The target is a NodB homology domain-containing protein from Streptomyces.

Target sequence: MALTFHGQGDPALARALLTTAEQHGARLTVLAVGTWLDEYPDLARRVLDGGHDLGNHTQRHIGINTLAEADARREITDCAERLARLTGSIGTWFRPSRAPAASPLVTRLARAAGYPHVLSYDVDSLDYTRPGAAAVTRRVLAGVRNGSVVSLHFGYPDTVAALPDVLTELGRRGLRAVTTTELLS

Starting minibinder sequence: SKEFEKLYEEYSKILEEYEKKAKEILRKARELGIIDEKGTRKFLDELIILNREIEKNIKKIKDKELKEKYESLADRVFDVISEMTKLFPENF

Predicted starting complex, target first:
Amino acid sequence: MALTFHGQGDPALARALLTTAEQHGARLTVLAVGTWLDEYPDLARRVLDGGHDLGNHTQRHIGINTLAEADARREITDCAERLARLTGSIGTWFRPSRAPAASPLVTRLARAAGYPHVLSYDVDSLDYTRPGAAAVTRRVLAGVRNGSVVSLHFGYPDTVAALPDVLTELGRRGLRAVTTTELLS
Amino acid sequence: SKEFEKLYEEYSKILEEYEKKAKEILRKARELGIIDEKGTRKFLDELIILNREIEKNIKKIKDKELKEKYESLADRVFDVISEMTKLFPENF
Repeated sequence: MALTFHGQGDPALARALLTTAEQHGARLTVLAVGTWLDEYPDLARRVLDGGHDLGNHTQRHIGINTLAEADARREITDCAERLARLTGSIGTWFRPSRAPAASPLVTRLARAAGYPHVLSYDVDSLDYTRPGAAAVTRRVLAGVRNGSVVSLHFGYPDTVAALPDVLTELGRRGLRAVTTTELLS
Repeated sequence: SKEFEKLYEEYSKILEEYEKKAKEILRKARELGIIDEKGTRKFLDELIILNREIEKNIKKIKDKELKEKYESLADRVFDVISEMTKLFPENF
């Protein structure tokens, strides 16, 4: 199964999640916002150094399906440029900002930029509603199955507090948190 | 305690009203293409507040059976939140 995170917010919270995952032998997928990479460029290498996936979550995290074609293209390609400059790769995965799915236009633009697949998810943690760590844990574990892709967010203390219990219980169920590339390839 | 049992009944009544409201909002959005954006955002905030209140009380409840009832209420509130967030994709 895959735990996927929108890469945003306080770098201390991001580092805590990465460290916790590594301590449990888990690998994550981080879909980074380009402006977050501008602000915290060291995190791109930190993600890769831990054996995690690093991918594209648009440049500015605005409603990409509502943009004119040229603007939508720039959201994808500007973030890809940051990824390439910081790590030598644009990554494998793209997820549209502020939309559950990419429009046909955005899907075409992502493919043209080098992302053949737009990454979706089947479990929404709702961690950004700040319900408390126990609630995040309960929601993730209730939805997860073999092959699940979970949507989570960096930048929320509840998510940091929930991750140890989530990983411990996944281990008891015989499920391993792997990169999206490992899961889907 | 008996205090938490009374509060459970109050939350249950509020949740039933919220579930009806959510059904109507979803019906208007899907069938008529009508979304009252400001009113629905306010409703989403109310749902999140209710959920946080229920979760806070869960921590205080010692009786296992009552705690499970509260957890079930919280899960139902989350289901409504999930449906409402699909109307406002800016949270993804």

None of these binders has been made or assayed, so all structures and binding outcomes here are computed predictions.

## Mutant 1: R52D

What happens when Arg52, in the binder's second helix, becomes aspartate?

Result: Predicted affinity falls sharply. Arg52 hydrogen-bonds to the backbone of target Thr129, which a short acidic side chain probably cannot do. The mutant cannot be placed reliably on the target, and the starting design remains the baseline.

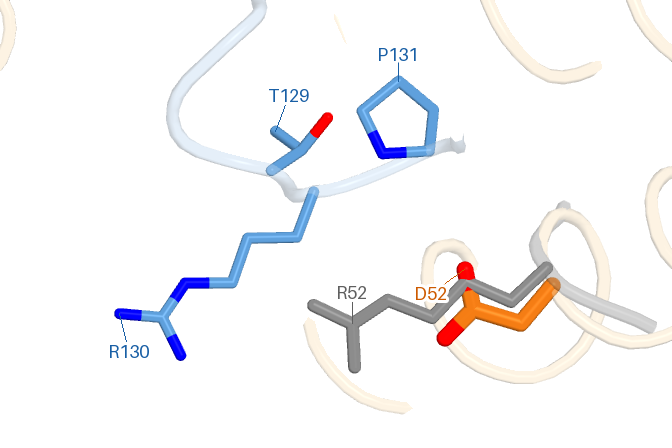
R52D laid onto the earlier design's pose, with the old side chain gray, the new one orange, and target Thr129, Arg130 and Pro131 blue. Here and below, any dashes link polar atoms that lie close in one sampled model; the text goes by what most predictions agree on, which may be fewer bonds.

## Mutant 2: D75E

Can Asp75, in the binder's third helix, be exchanged for a longer acid?

Result: The mutant is expected to be a weaker binder. Asp75 forms a salt bridge with target Arg138, whereas Glu75 finds no lasting partner, suggesting that length matters alongside charge. Binder Phe92 also loses its backbone hydrogen bond to target Arg98.

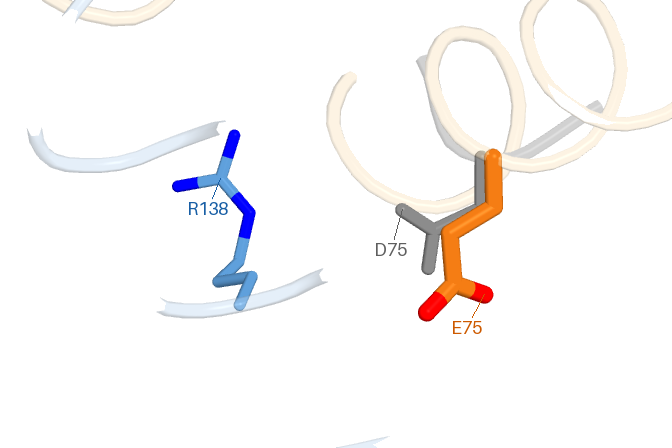
D75E beside target Arg138.

## Mutant 3: N51Q

What does lengthening an amide in the second helix do?

Result: Predicted affinity is much higher, and this mutant becomes the baseline. Binder Asn51 only grazes target Pro131, and Gln51 grazes both Pro131 and Arg138. Such light contacts do not explain the size of the gain.

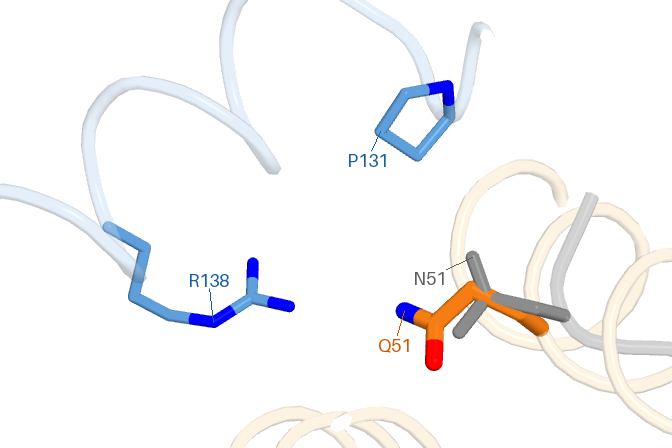
N51Q with target Pro131 and Arg138.

## Mutant 4: S82E and F92H

How does an extra acid in the third helix fare alongside a terminal histidine?

Result: The pair is predicted to be tolerated, with no clear gain, and is not kept. Binder Ser82 brushes target Leu126 and Arg139; Glu82 forms a salt bridge with Arg139 but approaches the target's negative Asp124. Binder His92 trades the phenylalanine's contacts with target His61, Arg98, Ala99 and Pro100 for Tyr128 and His153. Gains and losses may cancel.

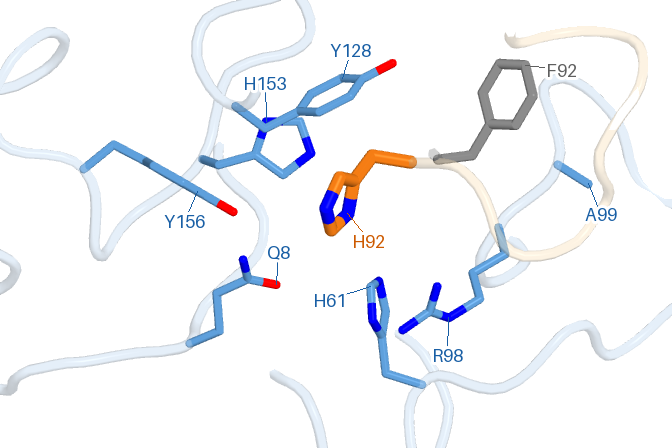
F92H among target His61, Arg98, Tyr128 and His153.

## Mutant 5: D75W and N91L

What follows from hydrophobic replacements in the third helix and the terminal loop?

Result: The modelled interface deteriorates greatly. Binder Trp75 rests against target Arg139 and Ala142, giving up the Arg138 salt bridge, and binder Asp79 loses its bridge to Arg139. Binder Phe78 leaves target Pro131 and Ala135, while binder Leu91 lacks the asparagine's packing and backbone hydrogen bond with target Tyr128. Either edit could be responsible.

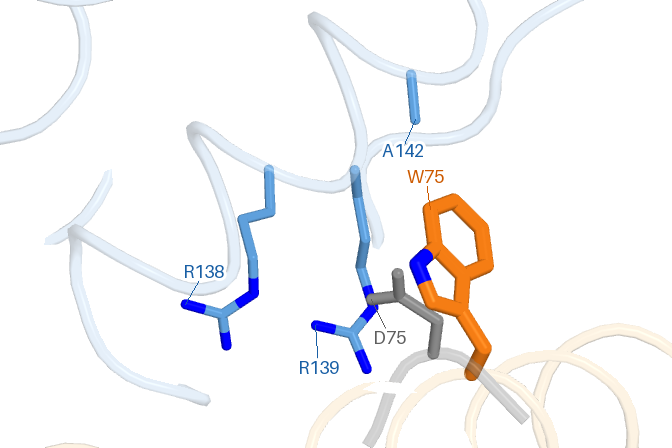
D75W with target Arg138, Arg139 and Ala142.

## Mutant 6: D75Q

Can a neutral amide stand in for binder Asp75?

Result: This edit is predicted to be severely damaging. Gln75 only skims target Arg139 and Ala142, and its position no longer bridges to Arg138. Binder Glu71 forms its own salt bridge with that arginine, apparently without compensating.

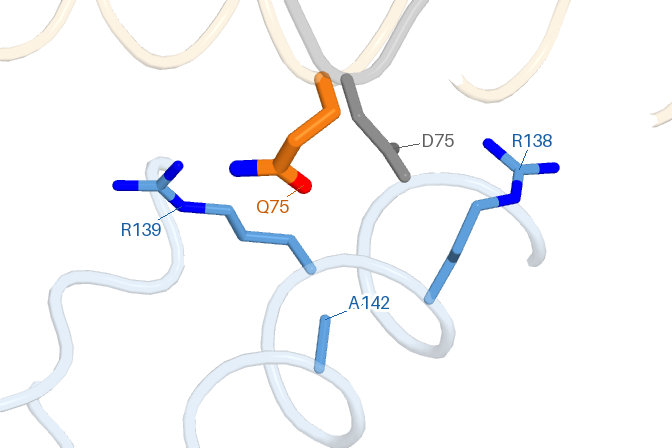
D75Q near target Arg138, Arg139 and Ala142.

## Mutant 7: E55L and E90D

What if a second-helix acid becomes leucine while a loop acid is shortened?

Result: Predicted affinity is far lower. In the baseline, binder Glu55 lies against target Ala135 and pairs with Arg138, while binder Glu90 touches target Arg98. Losing the charge pair is a plausible cause, but the edits are not separated and the mutant's binding position is uncertain.

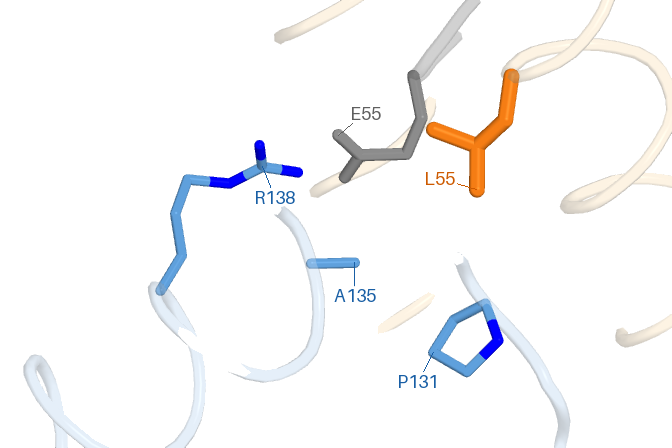
E55L with target Pro131, Ala135 and Arg138.

## Mutant 8: N91H and F92E

How does the binder fare when its loop ends in histidine and glutamate?

Result: The modelled interface improves, and both edits enter the baseline. Binder His91 still lies against target Tyr128, but its backbone hydrogen bonding moves from that residue to target His6 and His153. Binder Glu92 keeps the phenylalanine's contacts and adds a hydrogen bond to target Tyr121 and backbone bonds to target His57 and Arg98. Together these may outweigh repulsion from nearby target Asp124.

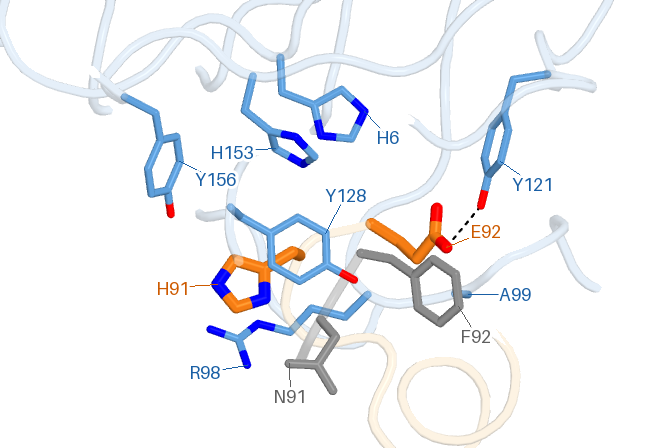
N91H and F92E among target His6, Arg98, Tyr121, Tyr128 and His153.

## Mutant 9: R52W and D75G

What comes of tryptophan in the second helix and glycine in the third?

Result: Predicted affinity falls. Like the arginine, binder Trp52 hydrogen-bonds to the backbone of target Thr129 and Arg130. Binder Gly75 has no side chain to pair with target Arg138, making it the likelier, though unproven, cause.

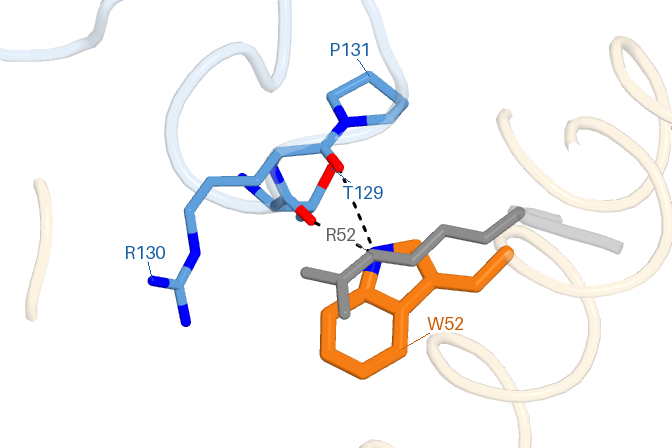
R52W beside target Thr129, Arg130 and Pro131.

## Mutant 10: S82G

Does removing the side chain of binder Ser82 matter?

Result: Predicted affinity is about the same, and the baseline stands. Gly82 keeps the serine's faint contact with target Leu126 but not Arg139. Binder Gln51 gains packing and a hydrogen bond with target Pro131, while binder Ile81 comes off target Leu126.

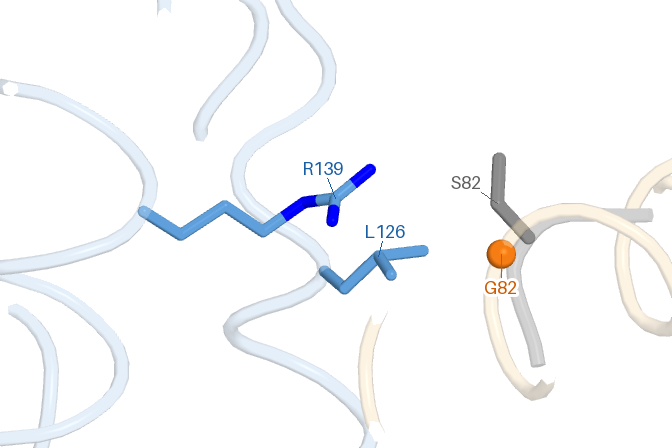
S82G with target Leu126 and Arg139.

## Mutant 11: R52D

How does aspartate at binder position 52 behave in the present baseline?

Result: The mutant is expected to be a far weaker binder. Asp52 merely grazes target Pro131, the hydrogen bonds to target Thr129 and Arg130 vanish, and binder Ile48 leaves Thr129. New hydrogen bonds from binder Ser82 and Thr85 do not make up for this. That stretch of target backbone seems to need a donor with reach.

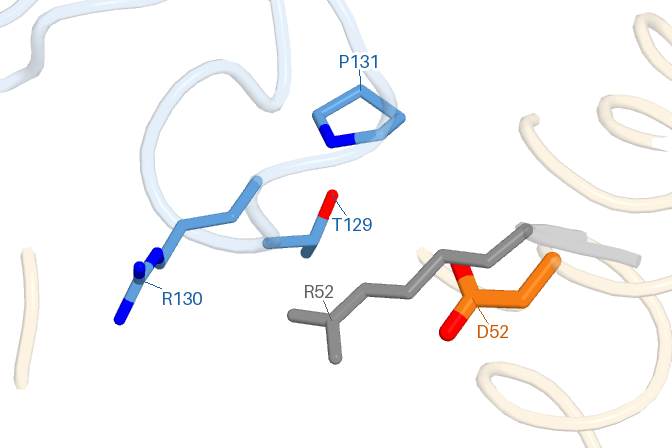
R52D near target Thr129, Arg130 and Pro131.

## Mutant 12: S82Y

What does a large aromatic side chain do at binder position 82?

Result: It is predicted to be tolerated, without clear benefit, and is not carried forward. Tyr82 rests on target Asp124 in place of the serine's light contacts, and binder Lys86 gains bonds to target Tyr121 and Asp124. Added contacts need not raise predicted affinity.

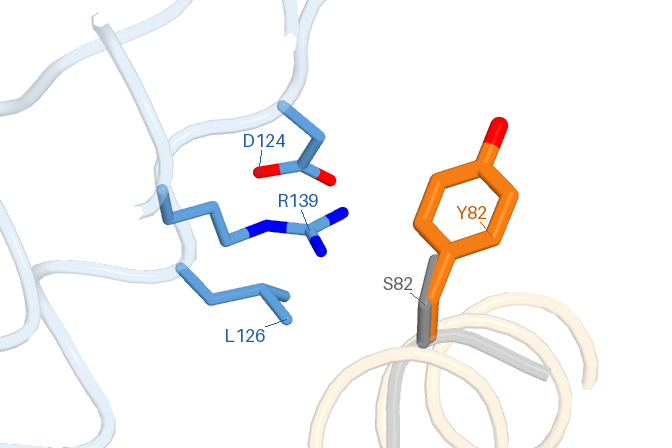
S82Y with target Asp124, Leu126 and Arg139.

## Mutant 13: E55D and E92F

What if binder Glu55 is shortened and the terminal phenylalanine returns?

Result: Predicted affinity falls steeply. Binder Asp55 retains the salt bridge to target Arg138 but loses Ala135, and binder Phe92 loses target Tyr121. In the loop, binder Pro89 leaves target Ala99 and Pro100, and binder His91 releases target His6. Neither edit can be blamed alone.

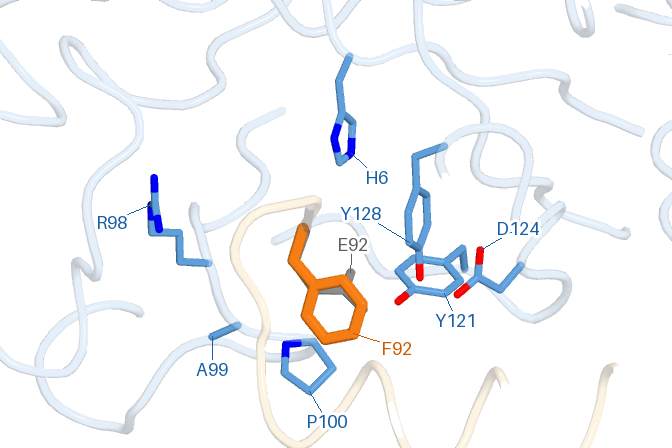
E92F among target Arg98, Ala99, Pro100 and Tyr121.

## Mutant 14: I48S and T85M

How do a smaller residue in the second helix and a longer one in the third combine?

Result: The pair is predicted to be damaging. Binder Ser48 loses the isoleucine's packing against target Thr129, whereas binder Met85 meets target Tyr128 as the threonine does. Binder Ile81 and Pro89 also lose packing, so a generally looser fit may be the cause.

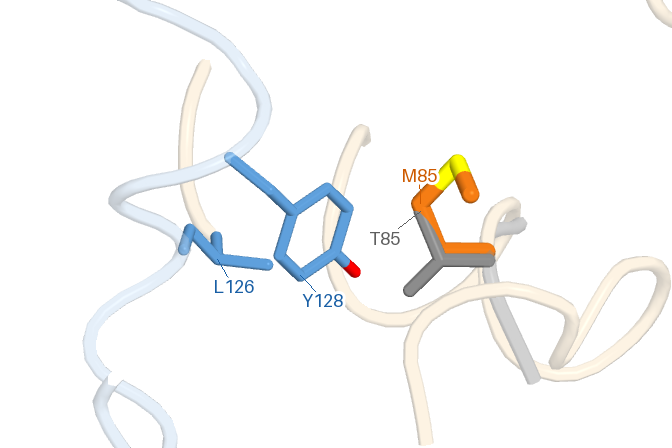
T85M beside target Leu126 and Tyr128.

## Mutant 15: V77A and S82G

What happens when two third-helix side chains are trimmed together?

Result: Predicted affinity rises, and both edits join the baseline. Binder position 77 has no stable target contact before or after, and position 82 still brushes target Leu126 and Arg139. Binder Gln51 gains a hydrogen bond to the backbone of target Pro131, and binder Asp75 adds packing against target Arg138, though binder Ile81 leaves target Leu126. Since S82G alone is neutral, V77A appears to contribute, perhaps by changing how the helices settle.

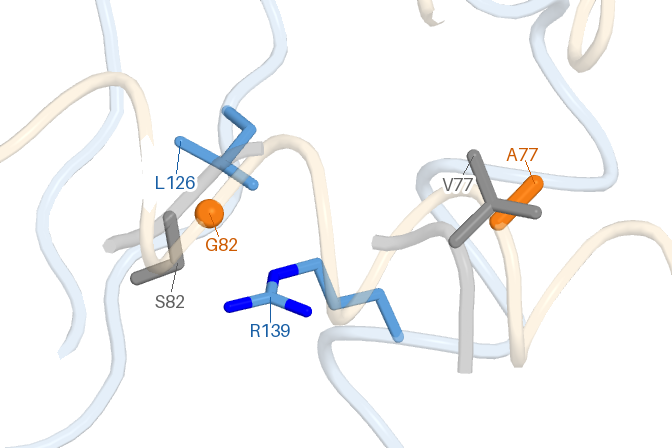
V77A and S82G with target Leu126 and Arg139.

## Mutant 16: D75P

What is the effect of proline at binder position 75?

Result: The modelled interface deteriorates. Pro75 loses both the packing and the salt bridge with target Arg138. Lacking a backbone amide hydrogen, proline may also disturb the helix.

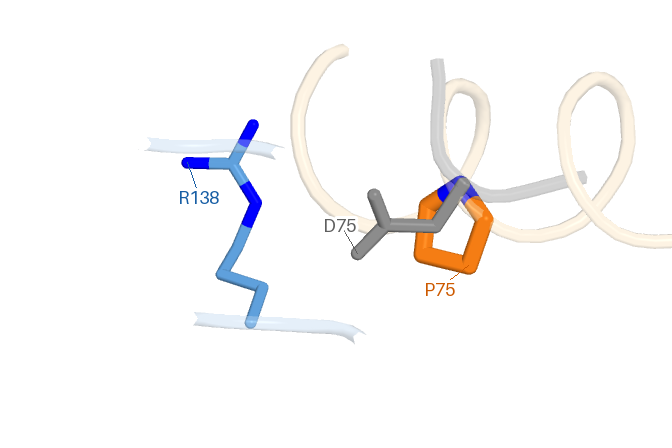
D75P beside target Arg138.

## Mutant 17: E92S

Can serine replace the binder's terminal glutamate?

Result: Predicted affinity is essentially unchanged, and Glu92 stays. Ser92 loses target Pro100 and Tyr121 but keeps the backbone hydrogen bonds to target His57, His61 and Arg98, and puts no acidic side chain near target Asp124. The backbone may do most of the work here.

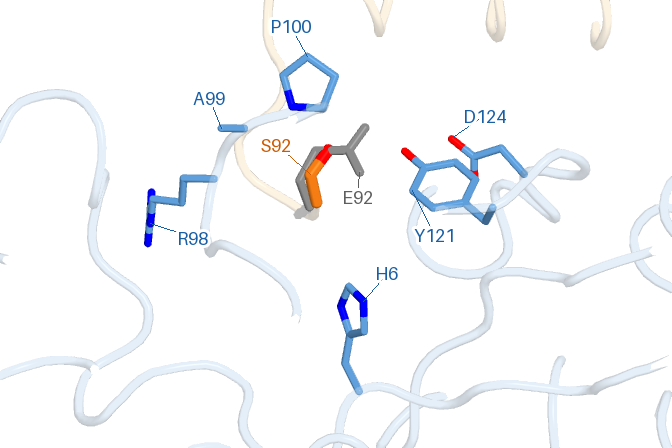
E92S among target Arg98, Pro100, Tyr121 and Asp124.

## Mutant 18: E71I and E92S

What if that serine is combined with isoleucine in the third helix?

Result: The pair is predicted to be tolerated, leaving the baseline in place. Binder Ile71 lies against target Arg138 as the glutamate does, suggesting that its charge is dispensable. Binder Ser92 makes the same contacts as in the previous mutant.

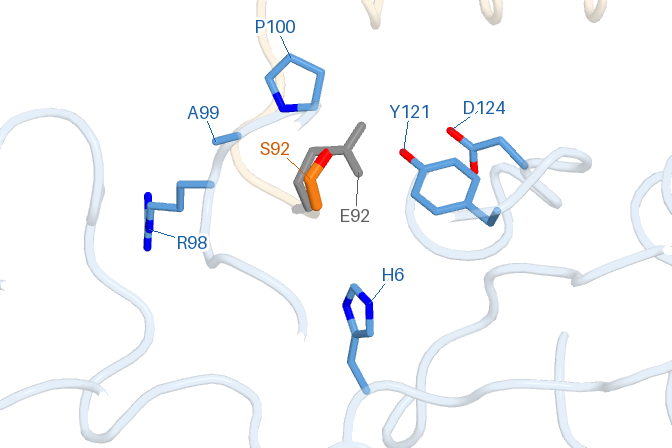
E92S in the double mutant, with target Arg98, Ala99 and Tyr121.

## The final design

The best design overall is mutant 15, carrying N51Q, V77A, S82G, N91H and F92E. It is expected to be a much stronger binder than the starting design, and its interface is predicted with confidence.

Final sequence: SKEFEKLYEEYSKILEEYEKKAKEILRKARELGIIDEKGTRKFLDELIILQREIEKNIKKIKDKELKEKYESLADRAFDVIGEMTKLFPEHE

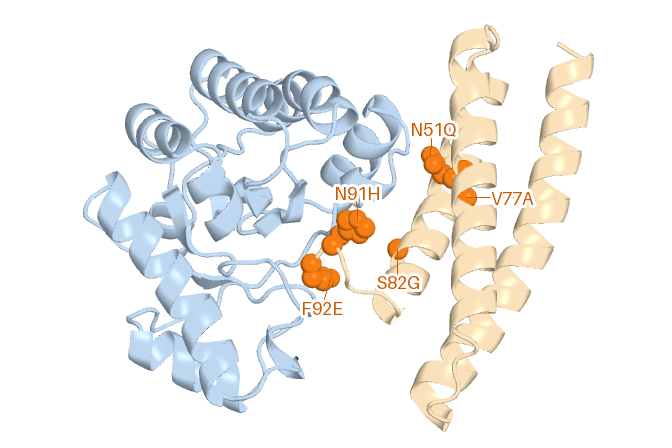
The final complex, with the target pale blue, the binder pale orange and side chains that differ from the start as orange spheres.

## What this target wants

The predictions favor acids facing target Arg138 and Arg139: binder Glu55, Asp75 and Asp79. The evidence is clearest for Asp75, where every mutant carrying a replacement fares worse, even with glutamate. Asp79 and the neighbouring Phe78, which covers target Leu126, Pro131 and Ala135, are supported by their contacts alone.

Along target Thr129 to Pro131, the predictions favor glutamine at binder position 51, a long hydrogen-bond donor such as arginine at 52, and probably a hydrophobic residue at 48. In the binder's terminal loop, they favor His91 with glutamate or serine at 92, whose backbones bond to the target's histidines and Arg98.

Binder positions 71 and 82 appear permissive, and the small pair Ala77 and Gly82 is predicted to be advantageous. The changes to avoid are aspartate at 52, replacing Asp75 and, less certainly, shortening or neutralizing Glu55.